Variants of a minibinder against EspH

The target is the ESX-1 secretion-associated protein EspH from Mycobacteriaceae.

Target sequence: MPLIDPGDDWEDAGSDLDALVAPEEDPGPEIPVVQVTNPSGTITITANLDGSIARVALTPAVTRWTESELAAAITELAEVAAKRATAVMHVTVVEMFVAQGVDRTEAREFVSSNMPFATPAQADAALEELSARYAHEGR

Starting binder sequence: NPYLKPLDPFKTPEADREAMKEFVENVYYYLDILRAKERGDKEDLERVRRALLRLRAKSKSSVVKLDVELLLGIIDN

The two are predicted to dock like this:
């Protein structure tokens, strides 16, 4: 049993500058990208914020697959990666509205209705659906 | 999935693809504004303002133009 139980003096001391420095360690001029790996770890896709694919990385394990199976898996993962990339766009544009004093809920609705971006919930759901398929298919 | 339909290259008109590039461009301008404000770099803020005015003049998307107005306002705040 620890002798100290102050509670307040040891609050989230590690959550301030270390968490906030992560954007500072990004050199800023780098173009943000999104990276998604399928649940079996055999395919990794890097997508630009516009949803286009910047890179596809394969491990040797995919050589067990037919060309058709591999193409379908790449296409499926690319769709998830595009949704996650454009969800970053969604969040960023919402923050632009909030910076101008718009209510966050109203901003989210406007962006969802008027811009071609996935919502964060849609991106999360796409990844969950992919993960469920991999669990059932054993790939 | 309603979002992937607008981004499908075989179903996205060239105008919608151009607007998407402009949206991404506006995100980069937003990051530039934030960094320039943090550094007090007024010259860089004016560079970004001029780029935003050019984008507003050329864009055919009313929603891209709205993003530009948001960013111009953020520069002035």

All structures and binding outcomes here are computed from models of the complex rather than measured.

1. The first candidate combines p.Arg35Ile in the binder's helix 1 with p.Glu43Arg in helix 2. Neither original residue has a steady contact with EspH. The result is expected to be a much weaker binder than the starting design, which remains the current lead. No reliable complex is predicted, and the starting contacts do not explain why.

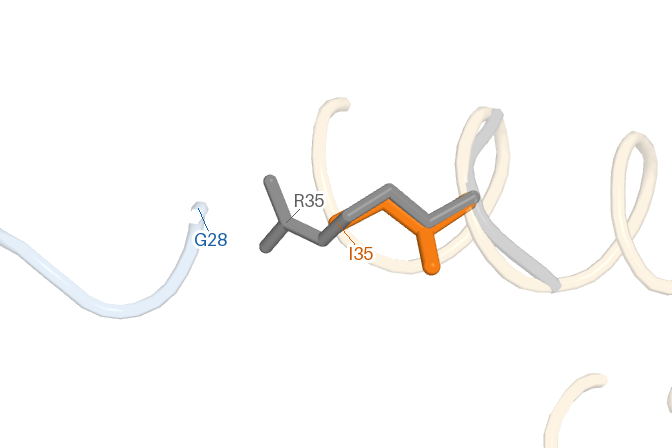
Binder edit p.Arg35Ile is overlaid on the earlier complex near target Gly28, with the old side chain gray, the new one orange and the target blue. In every panel, a dashed line is a polar contact in that particular model; the text goes by what most predictions agree on, which may be fewer bonds.

2. In helix 1, p.Met20Tyr accompanies p.Arg35His. Binder Met20 rests against target Asp50, Pro116 and Phe117, while Arg35 has no regular partner. The predicted effect is strongly negative, and both edits are dropped. The binder finds no dependable placement. A rigid ring may fit poorly where flexible methionine sat, but losing Arg35 could equally be responsible.

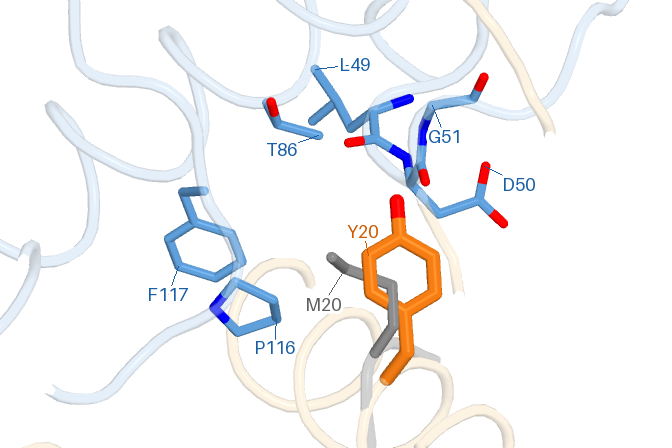
Edit p.Met20Tyr is overlaid on the earlier complex among target residues including Asp50, Pro116 and Phe117.

3. This candidate pairs p.Arg35Ile with p.Leu70Val. Binder Arg35 lacks a steady contact, whereas Leu70 in helix 3 lies against target Met96, Phe97 and Gln100. The pair is predicted to be very harmful and is not kept. No convincing complex emerges. Every candidate so far replaces Arg35, which casts suspicion on that change without isolating it.

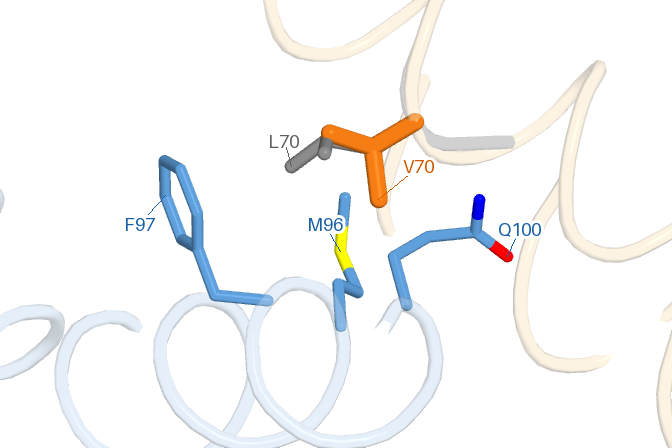
Edit p.Leu70Val is overlaid on the earlier complex beside target Met96, Phe97 and Gln100.

4. Helix 3 receives p.Asp67Val and p.Ile74Val. Binder Asp67 only grazes target Val93, Met96 and Met115. Binder Ile74 sits against target Met96, Ala99 and Gln100, and its backbone hydrogen-bonds to that glutamine. The modelled interface deteriorates sharply, so the current lead stands. The binding arrangement becomes uncertain. Shortening Ile74 may remove useful hydrophobic contact, though the two edits cannot be separated.

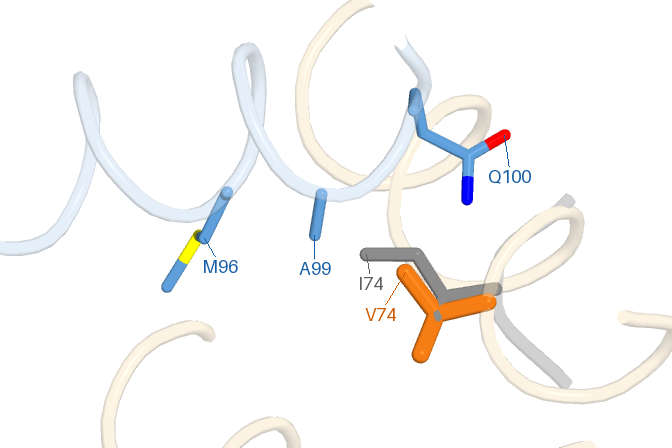
Edit p.Ile74Val is shown with target Met96, Ala99 and Gln100.

5. Here p.Leu70Val comes alone, shortening the binder leucine that meets target Met96, Phe97 and Gln100. It is predicted to be highly beneficial, and this candidate becomes the current lead. Val70 keeps the same partners, and binder Val63 gains contact with target Asn114. The smaller hydrophobic side chain may let helix 3 settle more comfortably. Candidate 3 differs only by p.Arg35Ile, so that edit accounts for the gap between them.

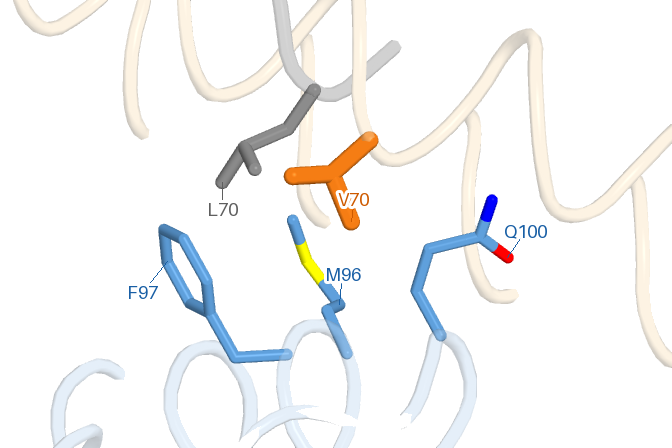
Edit p.Leu70Val is shown against target Met96, Phe97 and Gln100.

6. The edits are p.Arg35Met and, in helix 3, p.Gly73Leu. In the current lead, binder Arg35 brushes target Pro29, and binder Gly73 brushes target Gln100. A far weaker binder is expected, and neither edit is retained. The complex cannot be modelled with confidence. Methionine preserves much of arginine's length but not its charge, which may matter, although added bulk at position 73 is another possible cause.

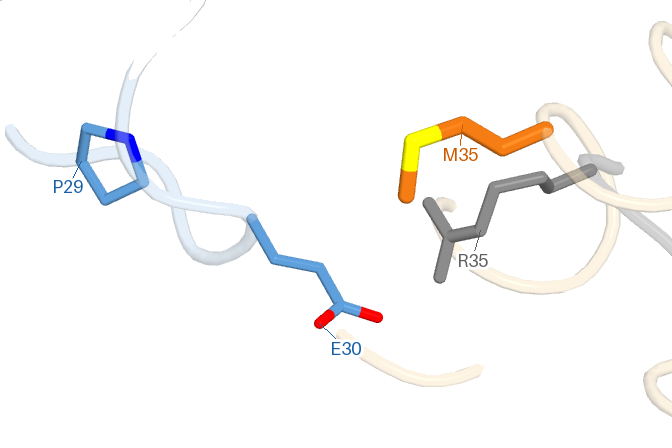
Edit p.Arg35Met appears near target Pro29 and Glu30.

7. This candidate carries p.Val63Gln and p.Asp67Val in helix 3. Binder Val63 touches target Phe110, Asn114 and Met115, and binder Asp67 now leans on target Met96. The modelled interface improves, and both edits enter the current lead. Gln63 hydrogen-bonds to the backbone of target Asn114, and both new side chains contact target Met115. The binder shifts, bringing its Tyr3 against target Phe97 and Gln100, with a hydrogen bond to the latter. New hydrogen bonds and the removal of a charge from a methionine-rich surface could both contribute. Since p.Asp67Val is acceptable here, p.Ile74Val looks the likelier problem in candidate 4, though the backgrounds differ.

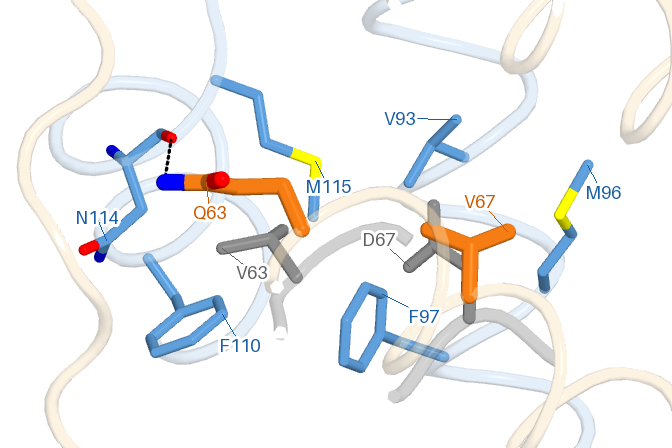
Edits p.Val63Gln and p.Asp67Val are shown among target residues including Met96, Phe110, Asn114 and Met115.

8. In the binder's N-terminal loop, p.Lys5Ser replaces a lysine that just reaches target Phe110. The edit is predicted to be neutral and is not carried forward. Ser5 has no lasting contact. As the binder moves, its Gln63 gains packing against target Asn114, while its Tyr3 loses target Phe97 and Gln100. Those tyrosine contacts therefore seem replaceable.

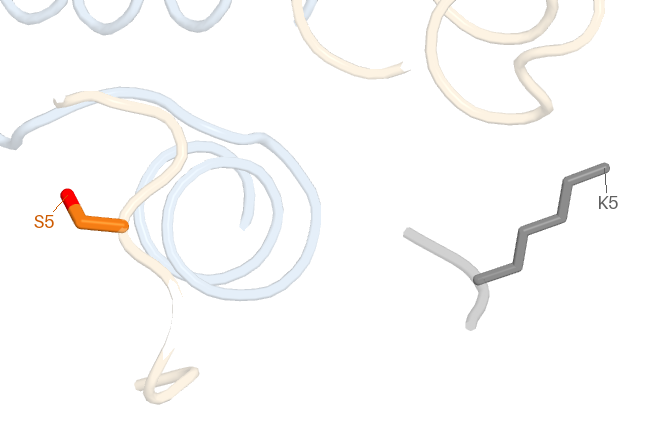
Edit p.Lys5Ser is shown with the old binder overlaid on the new placement and no target residue close enough to draw.

9. Both ends of the binder change, through p.Tyr3Ala and p.Asn77His. Tyr3 contacts target Phe97, Gln100 and Val102, and both original residues hydrogen-bond to target Gln100. The predicted effect is negative, leaving the current lead in place. Ala3 merely skims target Ser113, and His77 skims target Gln100. The binder shifts and its N-terminal loop finds other partners, but its Leu4 leaves target Phe97, Val102 and Glu106. Losing the hydrogen bonds along with this packing plausibly explains the cost, with neither edit singled out.

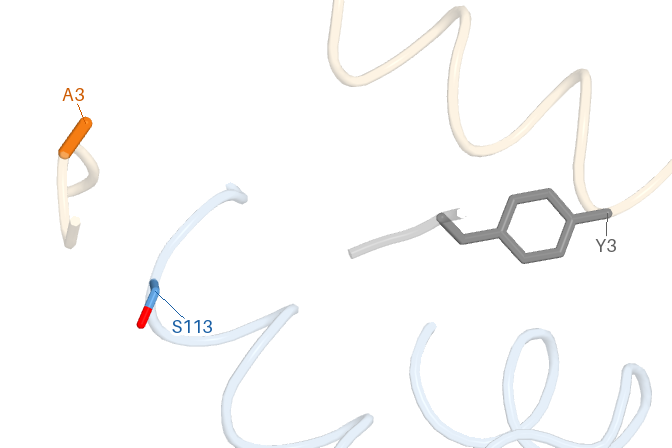
Edit p.Tyr3Ala appears near target Ser113, with the old binder overlaid on the new placement.

10. The edit p.Tyr30Val changes a helix 1 residue that lies across target Thr92 and Met96. It is predicted to be severely deleterious and is discarded. No trustworthy bound arrangement remains. Valine is probably too short to cover the surface that the aromatic ring spans, and its branching suits a helix less well.

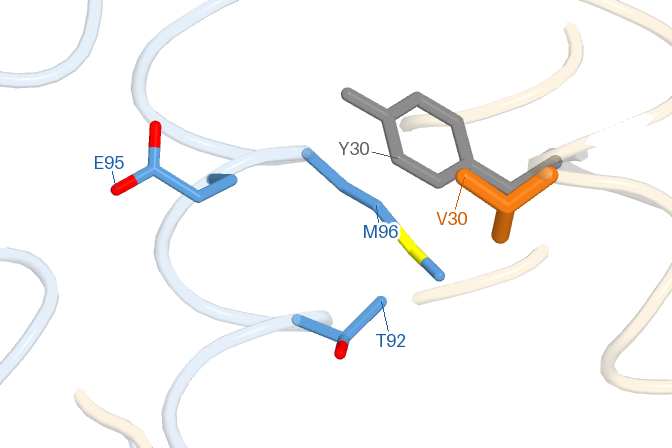
Edit p.Tyr30Val is overlaid on the earlier complex beside target Thr92, Glu95 and Met96.

11. With p.Val67Trp, a large ring replaces the binder valine touching target Met115. Predicted binding is about the same, so Val67 stays. Trp67 reaches target Met96, Phe97 and Gln100, and the binder repositions. Helix 1 gains contacts, while binder Leu4 loses target Glu106 and binder Leu7 loses target Phe110 and Asn114. The gains and losses may roughly cancel.

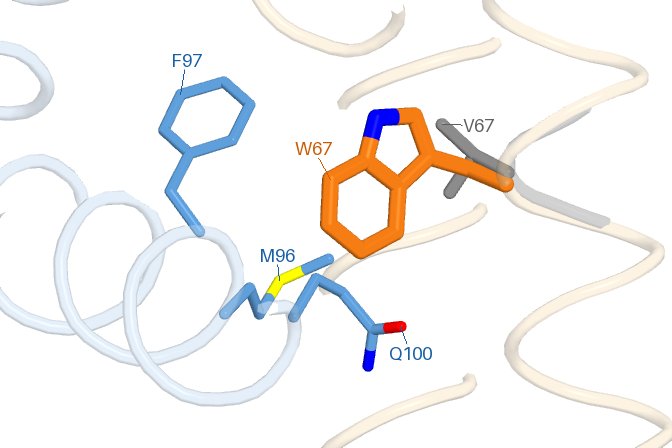
Edit p.Val67Trp is shown with target Met96, Phe97 and Gln100, the old binder overlaid on the new placement.

12. Helix 1 takes p.Asn26Ile and p.Leu31Tyr. Binder Asn26 has only glancing contact with target Met96, and binder Leu31 rests on target Pro32. The combination is predicted to be harmless but no advance, and the current lead is unchanged. Ile26 settles against target Met96, while Tyr31 hardly reaches target Thr92. With neighbouring contacts both gained and lost, packing appears to be redistributed without being strengthened.

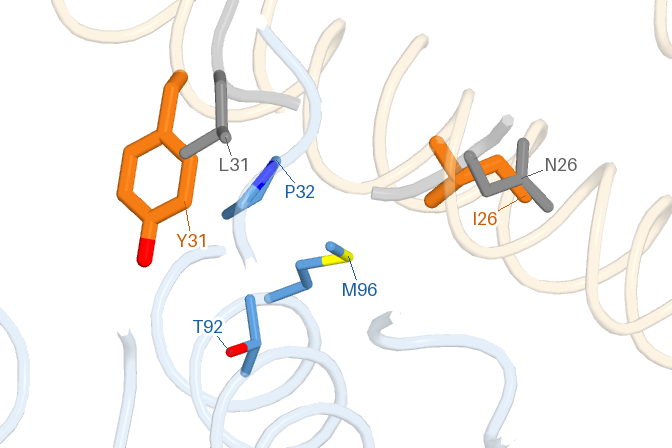
Edits p.Leu31Tyr and p.Asn26Ile are shown with target Pro32, Thr92 and Met96.

13. This candidate joins p.Leu7Ile in the N-terminal loop to p.Pro13Tyr in helix 1. Binder Leu7 meets target Phe110 and Asn114, and binder Pro13 meets target Pro116. The predicted effect is neutral, and neither edit is adopted. Neither new residue holds a steady contact. The shifted binder gains packing between its Val27 and target Met96, plus a salt bridge from its Arg35 to target Glu30, which may offset losses along the loop.

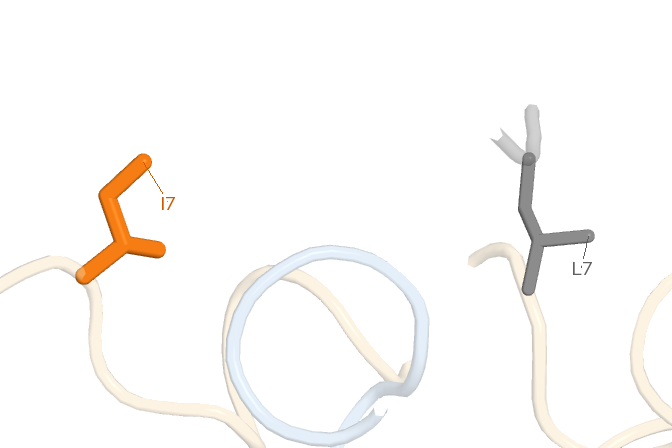
Edit p.Leu7Ile is shown with the old binder overlaid on the new placement and no target residue within drawing range.

14. In helix 3, p.Gly73Tyr adds a side chain where the binder only grazes target Gln100. This candidate is expected to be a weaker binder, so glycine is retained. Tyr73 does pack against target Gln100, but the binder moves and its Tyr3 loses target Phe97 and Gln100. The tyrosines may compete for the same patch. That is at best a partial explanation, because candidate 8 loses the same contacts without penalty.

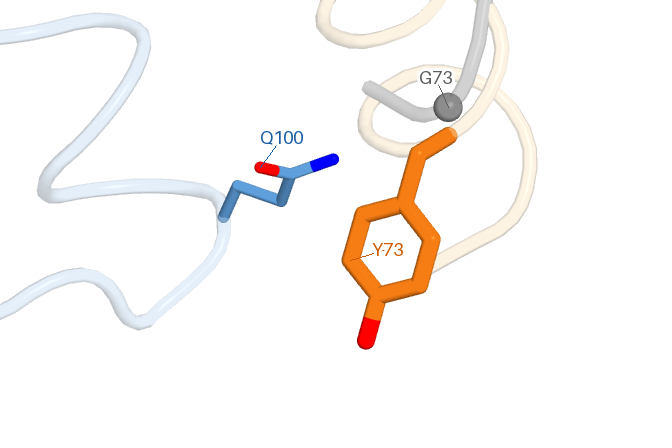
Edit p.Gly73Tyr is shown next to target Gln100.

15. The edit p.Val24Tyr enlarges a helix 1 residue nestled against target Leu49, Asp50 and Met89. The modelled interface deteriorates greatly, and the edit is set aside. No well-defined complex is predicted. The likely reason is crowding, since a space that suits compact valine may have no room for tyrosine.

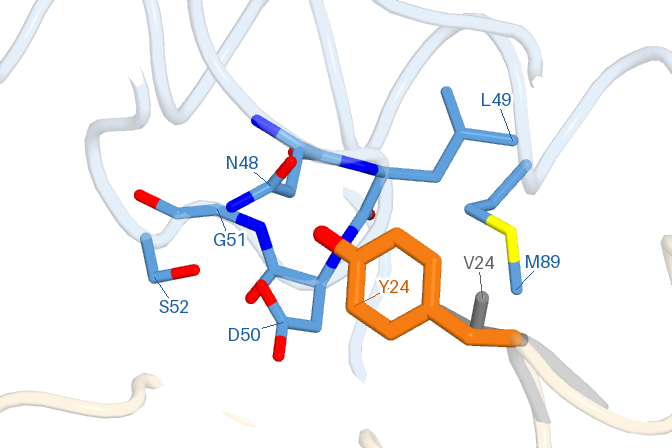
Edit p.Val24Tyr is overlaid on the earlier complex among target residues including Leu49, Asp50 and Met89.

16. Two helix 1 aspartates are replaced through p.Asp16Val and p.Asp32Arg. Neither has a consistent partner on EspH. The pair is predicted to be helpful, and this candidate becomes the current lead. Binder Val16 now contacts target Pro116, and binder Arg32 lies against target Pro29. Binder Tyr28 and Leu31 also meet that proline, with Tyr28 leaving target Pro32. Proline rings offer nonpolar surface to valine and to arginine's long stem, and shedding negative charge may suit this acidic target. The share of each edit is unknown.

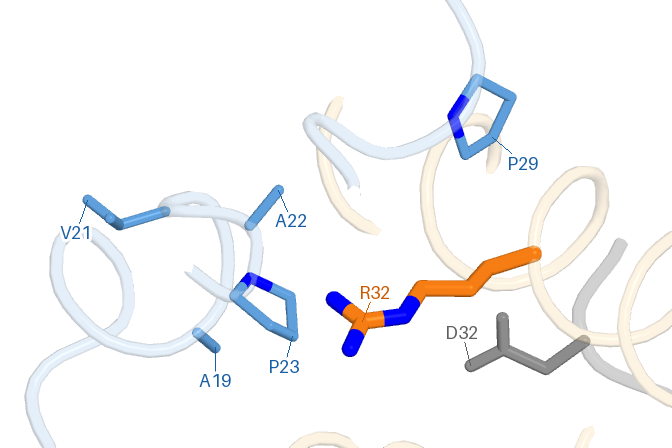
Edit p.Asp32Arg is shown with target Ala19, Val21, Ala22, Pro23 and Pro29.

17. Here p.Phe23Asp in helix 1 comes with p.Leu71Phe in helix 3. Binder Phe23 sits among target Met89, Met115, Pro116 and Phe117, and binder Leu71 touches target Met96. The predicted effect is strongly negative, and the current lead holds. The binder has no reliable position on EspH. Burying a carboxylate in a hydrophobic patch is probably costly, although the larger ring at position 71 may contribute.

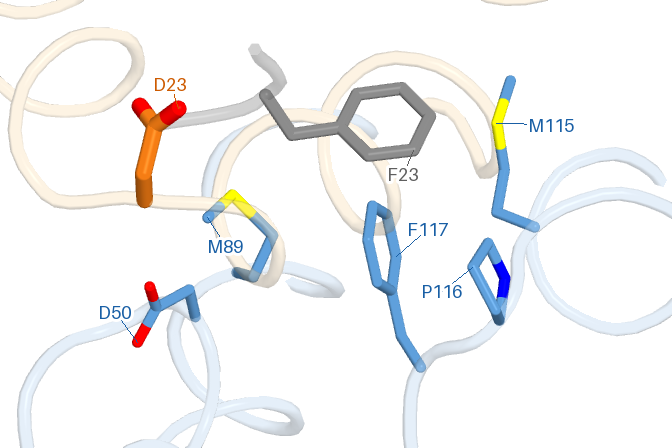
Edit p.Phe23Asp is overlaid on the earlier complex with target Asp50, Met89, Met115, Pro116 and Phe117.

18. This candidate combines p.Leu7Ile with p.Met20Asn. Binder Leu7 contacts target Phe110 and Asn114, while binder Met20 spans target Asp50, Thr86, Pro116 and Phe117. The edits are predicted to be neutral and are not kept. Ile7 preserves the leucine's partners, but Asn20 retains only target Asp50, and binder Tyr30 loses target Thr92. Met20 thus seems less important than its contacts suggest, perhaps because binder Phe23 covers part of the same patch.

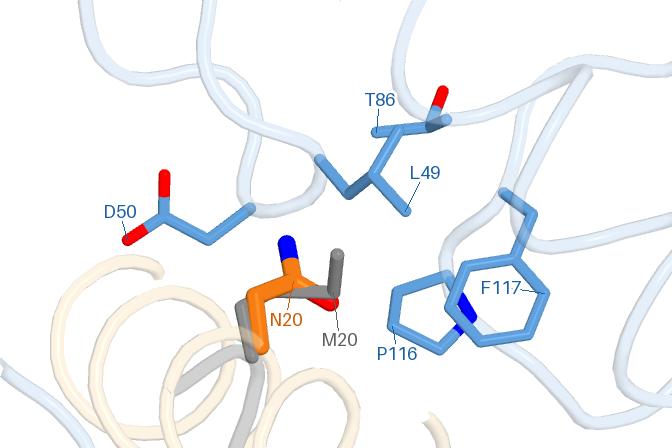
Edit p.Met20Asn is shown with target Leu49, Asp50, Thr86, Pro116 and Phe117.

The best design overall is candidate 16, which carries p.Asp16Val, p.Asp32Arg, p.Val63Gln, p.Asp67Val and p.Leu70Val. Its interface is modelled with confidence, and it is expected to be a much stronger binder than the starting design.

Final binder sequence: NPYLKPLDPFKTPEAVREAMKEFVENVYYYLRILRAKERGDKEDLERVRRALLRLRAKSKSSQVKLVVEVLLGIIDN

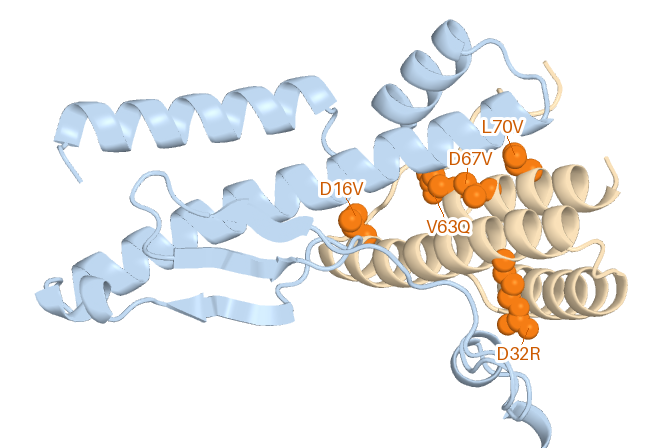
The whole final complex shows the target in pale blue and the binder in pale orange, with side chains that differ from the start as orange spheres.

Against EspH, the predictions favor a closely fitted hydrophobic face built from helices 1 and 3. On helix 1, they favor aromatic Phe23 against target Met89, Met115, Pro116 and Phe117, compact Val24 beside target Leu49, and the ring of Tyr30 over target Thr92 and Met96. On helix 3, binder Val70, Leu71 and Ile74 cover the target surface around Met96 and Gln100. Single edits give the clearest evidence: valine is preferred to tyrosine at binder position 24, tyrosine to valine at 30, and valine to leucine at 70.

Around this core, the predictions favor two pairs in the binder: hydrogen-bonding Gln63 with a nonpolar residue at 67, and Val16 with Arg32 beside target prolines. They also favor keeping binder Arg35, which looks idle at first but, like binder Arg39, forms a salt bridge with target Asp26 in the final model. Binder positions 5, 7, 13, 20, 26 and 31 each tolerate at least one substitution.

The predictions argue against bulk at binder positions 24 and 73, and against replacing binder Tyr3 and Asn77 together, both hydrogen-bond partners of target Gln100. A negative charge at binder position 23 and a shorter side chain at 74 also look unfavorable, though that evidence comes only from paired edits.